Nanobody replacements at the surface of ribonuclease VapC

The target is ribonuclease VapC from Gemmatimonadota, possibly a single domain of the full protein.

Target sequence: MIVYAESSAVLAWLLGEARGDEVAQALGGAERIVASDLTLVECERVLIRAWSSGLLSEAARADQGAHLSRAAARWTILTLDEAVTERARRPFPLEPVRTLDALHLACALVARSAAPDVAVLSLDQHVLENATRLGFEVLP

Starting nanobody (VHH) sequence: QVQLVESGGGLVQAGGSLRLSCAASGFTVSFASMYWYRQAPGKEREWVAAIRVLGGKTEYADSVKGRFTISRDNAKNTVYLQMNSLKPEDTAVYYCYVNRFGPYWGQGTQVTVSA

Co-folded model of the target and the binder:
């Protein structure tokens, strides 16, 4: 099964949040992991904010960033190209949908156009509810 | 490269205390979230405690909250689980865990609490 990893899940896994172990199991069970440039940017911005607010040392921030990069090197990373952005400009089943969530859902739809066995991995309930209505299996 | 080695398990009477140690090599413990899990005979492995990379925040399973304390010693690159007011239901193999460049488990250390 191919898994589209949305930023909330990747962050929980990366930072060892409470549900990060469930996410790690879902990532480990996937045949292939798909994420996007948005996933990577969002995760890096969170690490920067944690450092600037005193929750991470500079060394820990750099180490977490290197960890993300190493994991992502084995993932398929979608760009936010025309196919993604055009779909994100159209409605989703459970509006309103925030812009970043719309971009993630559009990425998942684009991934499914190439591989119909795609699950959405997220910890964001509104993303999961929309993904379910779009016919995706959802994880964790 | 990443290795976790647990120690400090043993036999103890109910109400007693033990401190488990998890010596880490191949990474710096303060750069990762670290966990204790346990597995009783015939049961699934269950989460016990975590110390998070963000601010060193500690979290506990409801069954051990108030009795167990997770901590770390960065100079020794070691994570601890202080277990107080032990009960027979705490009898299990205790495992140290980190998911950093893949899941890594220690070998486990047996804790047996007699009535």
């Amino acid at each position: 099964m191919i898994v589209y990893a949305e930023s909330s899940a990747v962050l929980a896994w990366l930072l060892g949040e409470a549900r990060g172990d469930e996410v790690a199991q879902a990532l480990g069970g996937a045949e292939r992991i798909v994420a996007s440039d948005l996933t990577l940017v969002e995760c890096e911005r969170v690490l920067i904010r944690a450092w600037s607010s005193g929750l991470l040392s500079e060394a820990a921030r750099a180490d977490q960033g290197a960890h993300l990069s190493r994991a992502a090197a084995r993932w398929t990373i979608l760009t936010l190209d025309e196919a993604v952005t055009e779909r994100a400009r159209r409605p989703f089943p459970l509006e309103p949908v925030r812009t970043l969530d719309a971009l993630h859902l559009a990425c998942a739809l684009v991934a499914r156009s190439a591989a119909p066995d795609v699950a959405v991995l997220s910890l964001d309930q509104h993303v999961l509810e929309n993904a379910t209505r779009l016919g995706f299996e959802v994880l964790p | 490269q990443v290795q976790l080695v647990e120690s400090g398990g043993g036999l103890v009477q109910a109400g007693g205390s033990l401190r488990l140690s998890c010596a880490a090599s191949g990474f710096t413990v303060s750069f990762a979230s670290m966990y204790w899990y346990r597995q009783a005979p015939g049961k699934e492995r269950e989460w016990v405690a975590a110390i998070r990379v963000l601010g060193g925040k500690t979290e506990y399973a409801d069954s051990v909250k108030g009795r167990f304390t997770i901590s770390r010693d960065n100079a020794k690159n070691t994570v601890y689980l202080q277990m107080n007011s032990l009960k027979p239901e705490d009898t299990a193999v205790y495992y140290c865990y980190v998911n950093r460049f893949g899941p890594y488990w220690g070998q486990g250390t047996q804790v047996t609490v007699s009535a």

The site on VapC includes residues from Trp13 to Gln25, with a loop at Gly16 and Glu17, a second loop at Leu55 and Leu56, and helical residues such as Ala50, Ala59, Ala60, Asp63, Gln64 and His67. Numbering runs sequentially along each chain and follows no antibody scheme.

All structures and outcomes here are computed from models of the interface, not measured. Each variant is made from, and compared with, the best design so far, called the incumbent. Replacements are always in the binder.

1. What follows from changing Arg52 to Phe, Gly55 to Asn and Tyr97 to Met? In CDR2, Arg52 grazes target Glu17 and Ala18, and Gly55 shares a backbone hydrogen bond with target Leu55. In CDR3, Tyr97 rests against target Asp21.

Prediction: The variant underperforms in silico, and the starting design stays. No reliable binding arrangement emerges, so contacts cannot show which replacement is responsible.

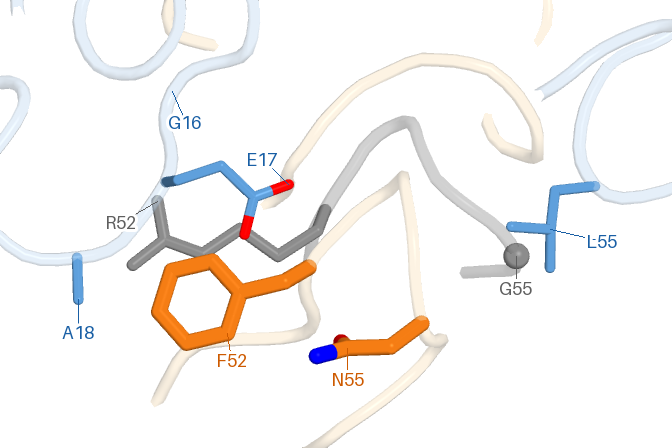
Arg52 to Phe and Gly55 to Asn near target Glu17, Ala18 and Leu55, with old side chains gray, new ones orange and target residues blue. Only one of the repeated predictions is pictured each time, with dashes for its possible hydrogen bonds; some don't hold up in repeat predictions, and the text doesn't count them.

2. How does the binder fare with Phe31 to Thr, Val53 to Leu and Asn99 to Pro? Phe31, in CDR1, lies across target Ala59, Ala60 and Asp63, its backbone hydrogen-bonded to Gln64. Val53, in CDR2, meets target Leu15, while Asn99, in CDR3, brushes target Trp13 and Ala24.

Prediction: It is expected to be a weaker binder, and its placement is uncertain. Losing the aromatic ring or constraining CDR3 with proline could each contribute.

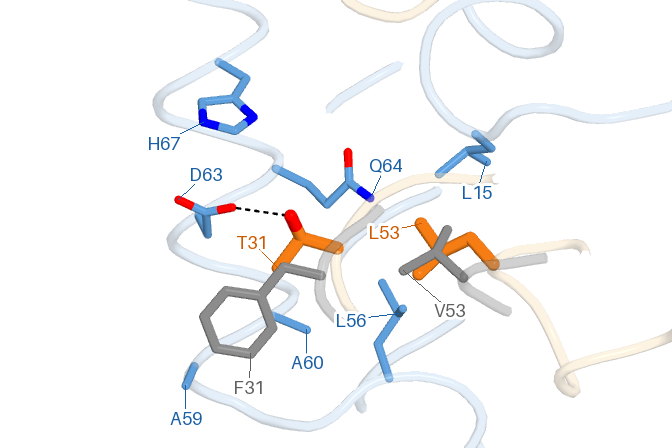
Phe31 to Thr and Val53 to Leu, with target Leu15, Ala59, Ala60 and Asp63.

3. What about Val53 to Phe, Leu54 to Tyr and Glu59 to Leu, all in CDR2? Val53 and Leu54 both touch target Leu15, and Leu54 also reaches target Leu56. Glu59 has no consistent partner.

Prediction: This is a predicted loss, with no dependable model of the complex. Two aromatic rings may crowd the target's leucines, though neither is tested alone.

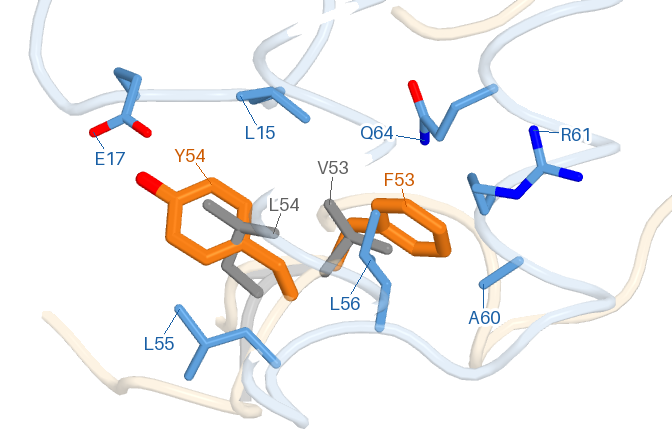
Val53 to Phe and Leu54 to Tyr, overlaid on the incumbent's pose beside target Leu15, Leu55 and Leu56.

4. What does Gly55 to Ala do alone? This CDR2 glycine pairs its backbone with that of target Leu55.

Prediction: One added methyl group gives a predicted loss and leaves the docking unresolved. The close backbone approach probably depends on glycine's small size or its access to unusual backbone angles.

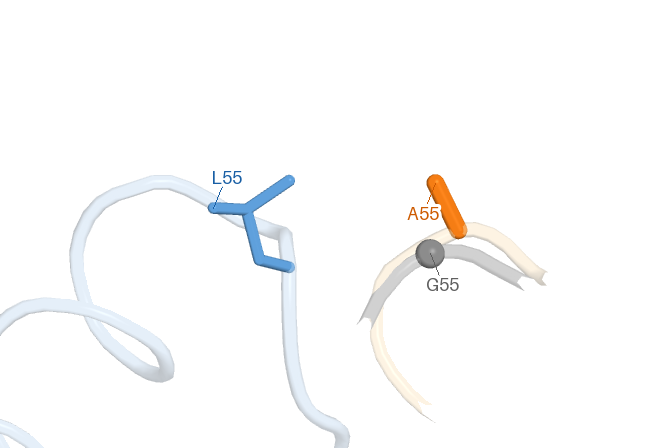
Gly55 to Ala, overlaid on the incumbent's pose beside target Leu55.

5. How does Ser33 to Asp compare? This CDR1 serine hydrogen-bonds to the backbone of target Leu15 and sits against Gly16.

Prediction: The variant underperforms in silico and cannot be placed with confidence. Aspartate normally cannot donate a hydrogen bond as serine's hydroxyl can, and its charge may be unwelcome near target Glu17.

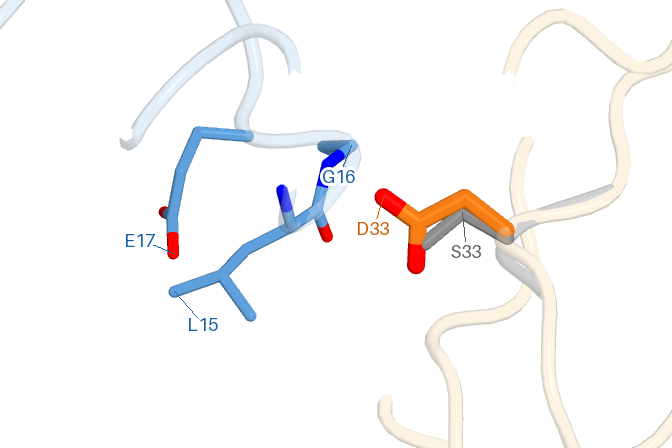
Ser33 to Asp, overlaid on the incumbent's pose with target Leu15, Gly16 and Glu17.

6. What is the effect of Phe31 to Ser? The phenylalanine covers target Ala59, Ala60 and Asp63.

Prediction: A weaker binder is expected, so the starting design remains the incumbent. The variant has no settled position. Small alanines leave a fairly flat helical surface, which a ring probably covers much better than a short polar side chain.

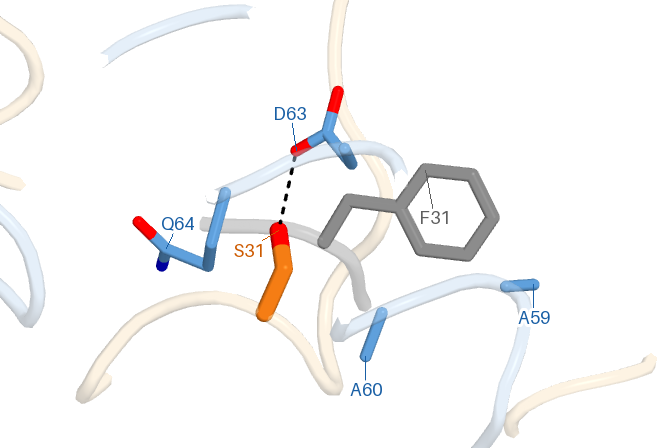
Phe31 to Ser beside target Ala59, Ala60, Asp63 and Gln64.

7. What happens with Asn99 to Leu? The CDR3 asparagine makes only glancing contact with target Trp13 and Ala24.

Prediction: The variant outperforms in silico and becomes the incumbent. Leu99 settles against target Gly20, Asp21 and Ala24. Binder Arg100 gains contact with target His67, while binder Phe101 stops leaning on target His67 and Arg70. Leucine likely suits this shallow patch because it buries surface without the cost of stripping water from an amide.

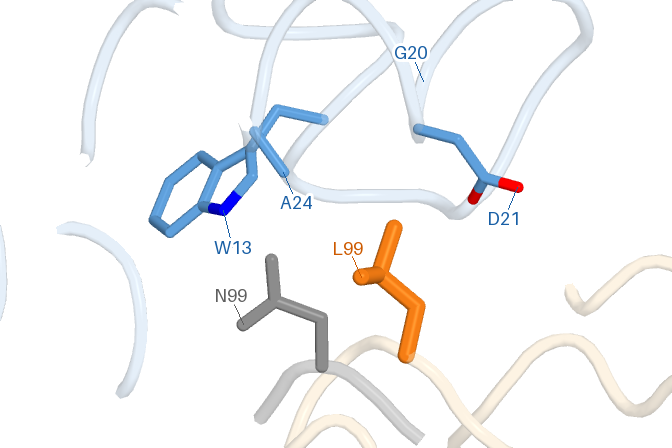
Asn99 to Leu among target Trp13, Gly20, Asp21 and Ala24.

8. What comes of Leu54 to Ile, Phe101 to Met and Pro103 to Gln? Leu54 touches target Leu15 and Leu56. In the incumbent, neither of the two CDR3 residues holds a steady contact.

Prediction: The result is a predicted gain, and all three replacements carry forward. Ile54 fits against target Leu15, Ala50 and Leu55. Met101 contacts target Trp13 and His67 and forms a backbone hydrogen bond to Trp13, while Gln103 skims target Asp21 and Gln25. Binder Leu99 adds target Trp13 and Gly16, although binder Ser33 and Arg52 lose contacts with that glycine. Binder Arg100 also no longer sits near the like charge of target Arg70. Better nonpolar fit and less repulsion may explain the gain, but no single replacement can be credited.

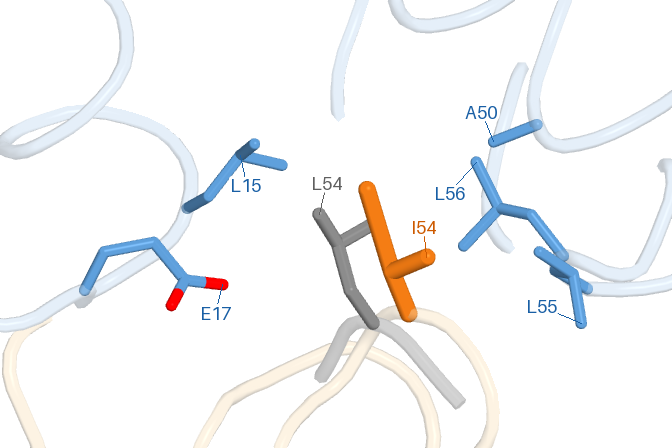
Leu54 to Ile with target Leu15, Ala50, Leu55 and Leu56.

9. How do Phe31 to Tyr, Ile54 to Thr and Leu99 to Ser fare together? Phe31 covers the helix around target Ala60, Ile54 meets target Leu15, Ala50 and Leu55, and Leu99 touches target Trp13, Gly16 and Gly20.

Prediction: The predicted loss is large, and no trustworthy complex emerges. Putting small polar side chains at the two aliphatic contacts is a plausible cause.

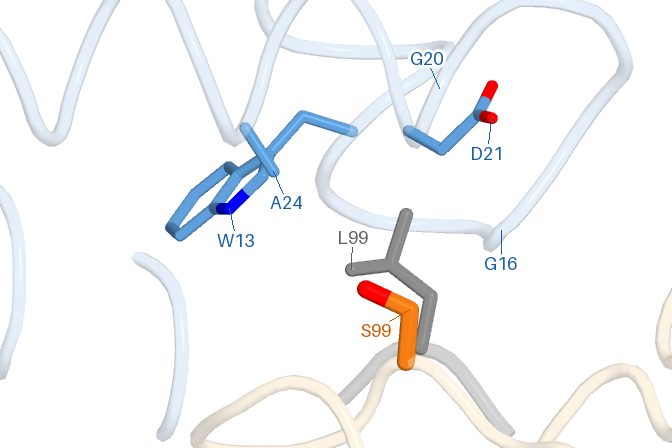
Leu99 to Ser, overlaid on the incumbent's pose near target Trp13, Gly16 and Gly20.

10. What results from Phe31 to His, Met101 to Leu and Gln103 to Ser? Phe31 lies on target Ala59, Ala60 and Asp63, Met101 engages target Trp13 and His67, and Gln103 just reaches target Asp21 and Gln25.

Prediction: The variant is about level in silico, and the incumbent stays. His31 keeps the old contacts and adds a hydrogen bond to target Asp63. Leu101 reproduces methionine's contacts, and Ser103 has no regular partner. Another ring at 31 and another nonpolar chain at 101 thus seem acceptable, and an extra hydrogen bond need not bring a net benefit.

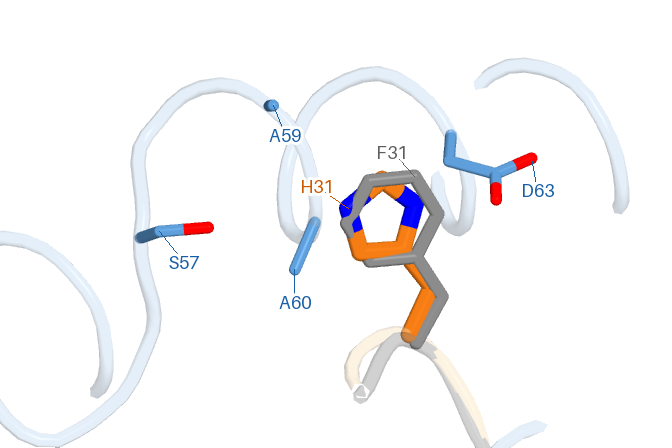
Phe31 to His beside target Ala59, Ala60 and Asp63.

11. What about Ala32 to Val, Ile54 to Leu and Gln103 to Glu? Ala32, in CDR1, has no persistent contact. Ile54 sits against target Leu15, Ala50 and Leu55, and Gln103 lightly touches target Asp21 and Gln25.

Prediction: This is expected to be a much weaker binder, with no clear docking position. Glu103 might repel target Asp21, or Val32 might distort CDR1. Leucine at 54 is accommodated in earlier designs, so it seems unlikely to be the whole cause.

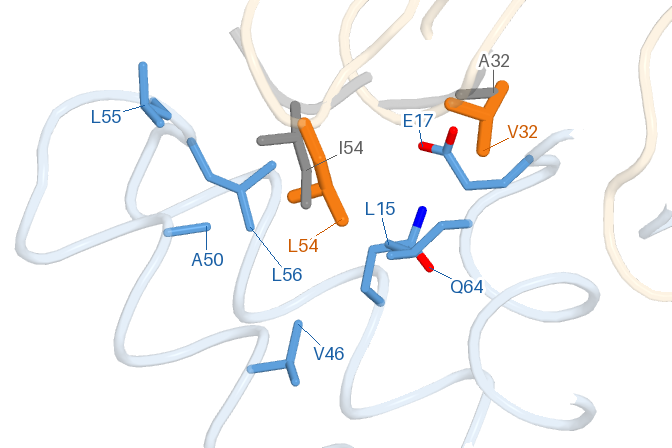
Ile54 to Leu and Ala32 to Val, overlaid on the incumbent's pose with target Leu15, Ala50 and Leu55.

12. What does Val53 to Leu do by itself? The valine rests on target Leu15.

Prediction: Predicted binding is essentially unchanged, and valine is retained. Leu53 contacts target Leu56 and Gln64 instead, and binder Arg52 loses its packing against target Glu17. The longer side chain appears to trade one contact patch for another of similar worth.

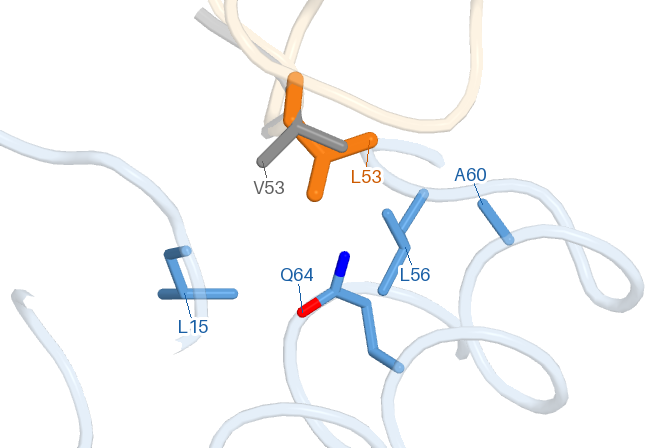
Val53 to Leu among target Leu15, Leu56 and Gln64.

13. How does the design respond to Phe31 to Tyr, Tyr35 to His and Tyr97 to Pro? Phe31 covers target Ala59, Ala60 and Asp63. Tyr35, in CDR1, touches target Gly16 and hydrogen-bonds to its backbone, while Tyr97 now only grazes target Asp21.

Prediction: It outperforms the incumbent in silico and takes its place. Tyr31 preserves the ring's contacts. His35 keeps the hydrogen bond and lies against target Glu17 and Ala18, and Pro97 makes no lasting contact. Binder Ser33 now bonds to target Leu15 backbone to backbone, and both touches and hydrogen-bonds to target Glu17. Binder Arg52 and Leu99 lose packing against target Glu17 and Trp13, respectively. The smaller histidine may let CDR1 fit the target loop more closely, though the three effects cannot be separated.

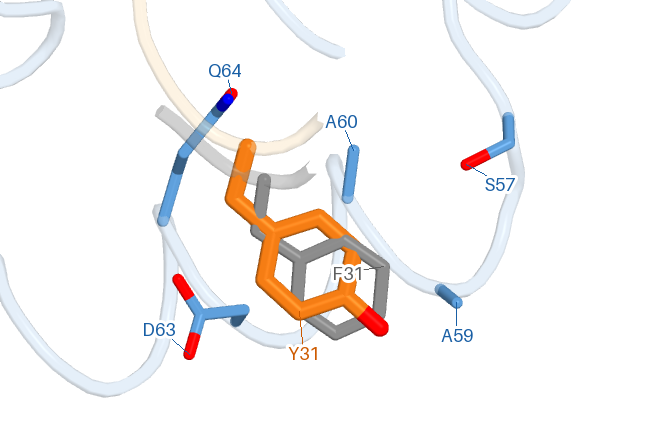
Phe31 to Tyr beside target Ala59, Ala60, Asp63 and Gln64.

14. What follows from Arg100 to Leu? This CDR3 arginine lies against target Leu14 and forms a salt bridge with target Asp63.

Prediction: The variant underperforms by a wide margin in silico. The nanobody docks differently, with Leu100 against target Leu15 and Leu55. Leucine cannot pair with a carboxylate, and the shift suggests that the salt bridge helps set the binder's orientation.

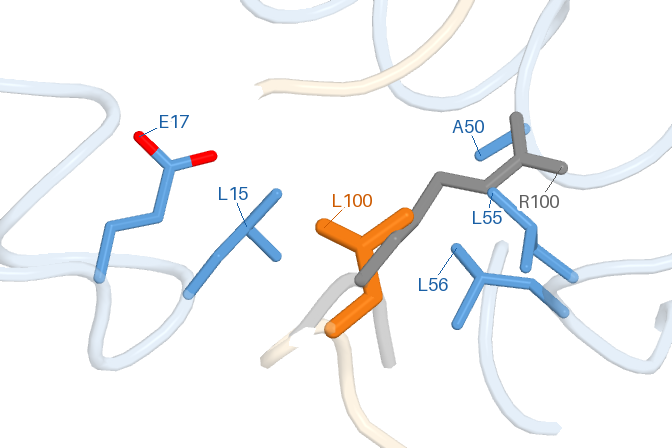
Arg100 to Leu near target Leu15 and Leu55, with the incumbent overlaid on the variant's pose.

15. What happens with Arg52 to Trp, Gly55 to Pro and Leu99 to Gln? Arg52 brushes target Glu17, Gly55 bonds to the backbone of target Leu55, and Leu99 covers target Gly16.

Prediction: A large loss is predicted, and the binding geometry is undetermined. Proline restricts the backbone and lacks an amide hydrogen, at a position where even alanine is unfavorable. The polar Gln99 and bulky Trp52 may add to the cost.

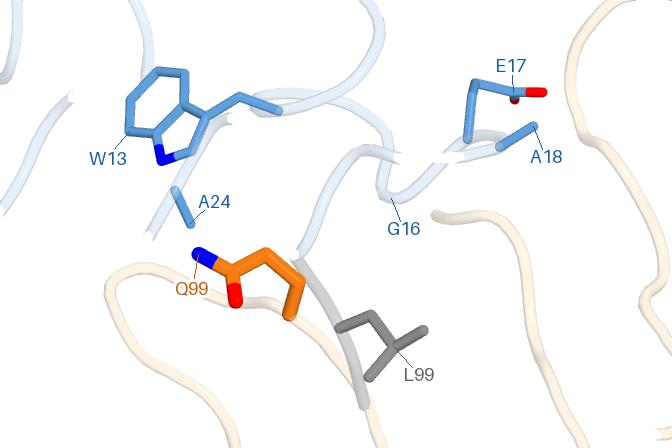
Leu99 to Gln near target Trp13, Gly16 and Ala24.

16. How does Val53 to Asn compare? The valine's partner is still target Leu15.

Prediction: A far weaker binder is expected, with no convincing placement. Since leucine is tolerated here, the likely problem is a polar amide set against a nonpolar patch.

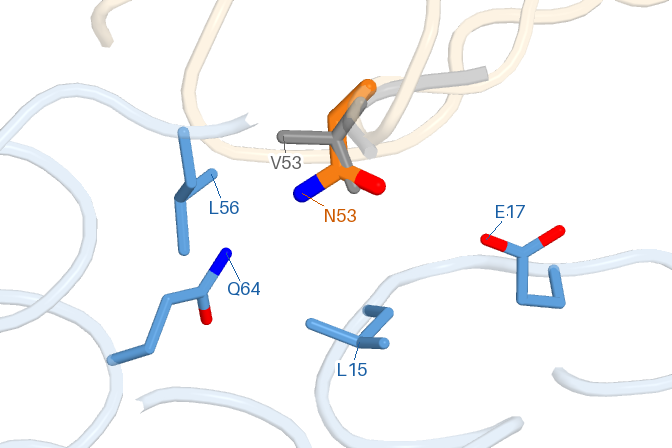
Val53 to Asn with target Leu15, Leu56 and Gln64.

17. What comes of Ala32 to Leu, Val53 to Ile and Arg100 to Lys? Ala32 scarcely reaches target Leu15, Val53 rests on it, and Arg100 touches target Leu14 while pairing with Asp63.

Prediction: The variant underperforms heavily in silico and lacks a well-defined complex, so the incumbent stays. Leu32 may crowd CDR1, and lysine keeps the charge without arginine's reach or forked hydrogen-bonding group. Neither explanation is tested separately.

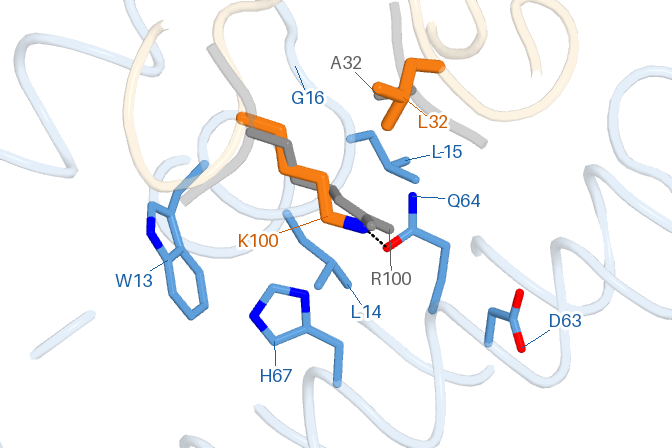
Arg100 to Lys and Ala32 to Leu near target Leu14, Leu15 and Asp63.

The best design overall is variant 13, which is expected to be a much stronger binder than the start and has a confidently modelled interface. It carries Phe31 to Tyr, Tyr35 to His, Leu54 to Ile, Tyr97 to Pro, Asn99 to Leu, Phe101 to Met and Pro103 to Gln.

Final sequence: QVQLVESGGGLVQAGGSLRLSCAASGFTVSYASMHWYRQAPGKEREWVAAIRVIGGKTEYADSVKGRFTISRDNAKNTVYLQMNSLKPEDTAVYYCPVLRMGQYWGQGTQVTVSA

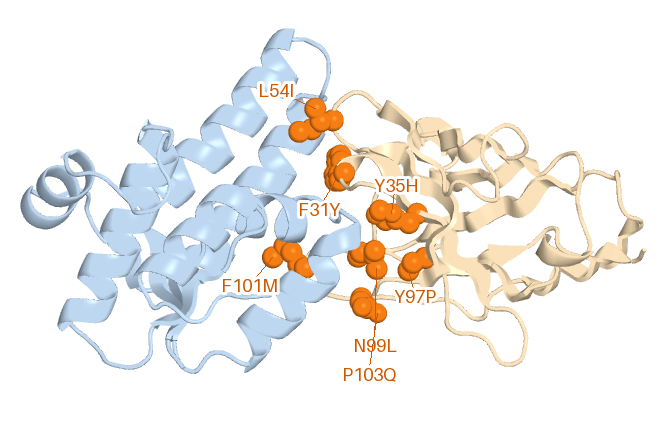
The whole final complex, with the target pale blue, the binder pale orange and side chains that differ from the start as orange spheres.

Against this target, the predictions favor contributions from all three CDRs. In CDR1, they favor a ring at 31 over target Ala59, Ala60 and Asp63, with Ser33 and His35 hydrogen-bonding along target Leu15 to Glu17. In CDR2, they favor medium-sized aliphatic side chains at 53 and 54 for the patch around target Leu15, and glycine at 55 for the backbone bond to target Leu55. In CDR3, they favor leucine at 99 by target Gly16, arginine at 100 for target Asp63, and methionine or leucine at 101 against target Trp13 and His67. Binder Gln103 adds a modelled hydrogen bond to target Asp21, whose separate value is unknown.

The clearest things to avoid, each a predicted loss on its own, are serine at binder position 31, aspartate at 33, asparagine at 53, alanine at 55 and leucine at 100. Larger residues at 32, aromatics at 52 to 54, polar replacements at 54 or 99 and glutamate at 103 also look unfavorable, but that evidence comes from combined replacements and is less certain.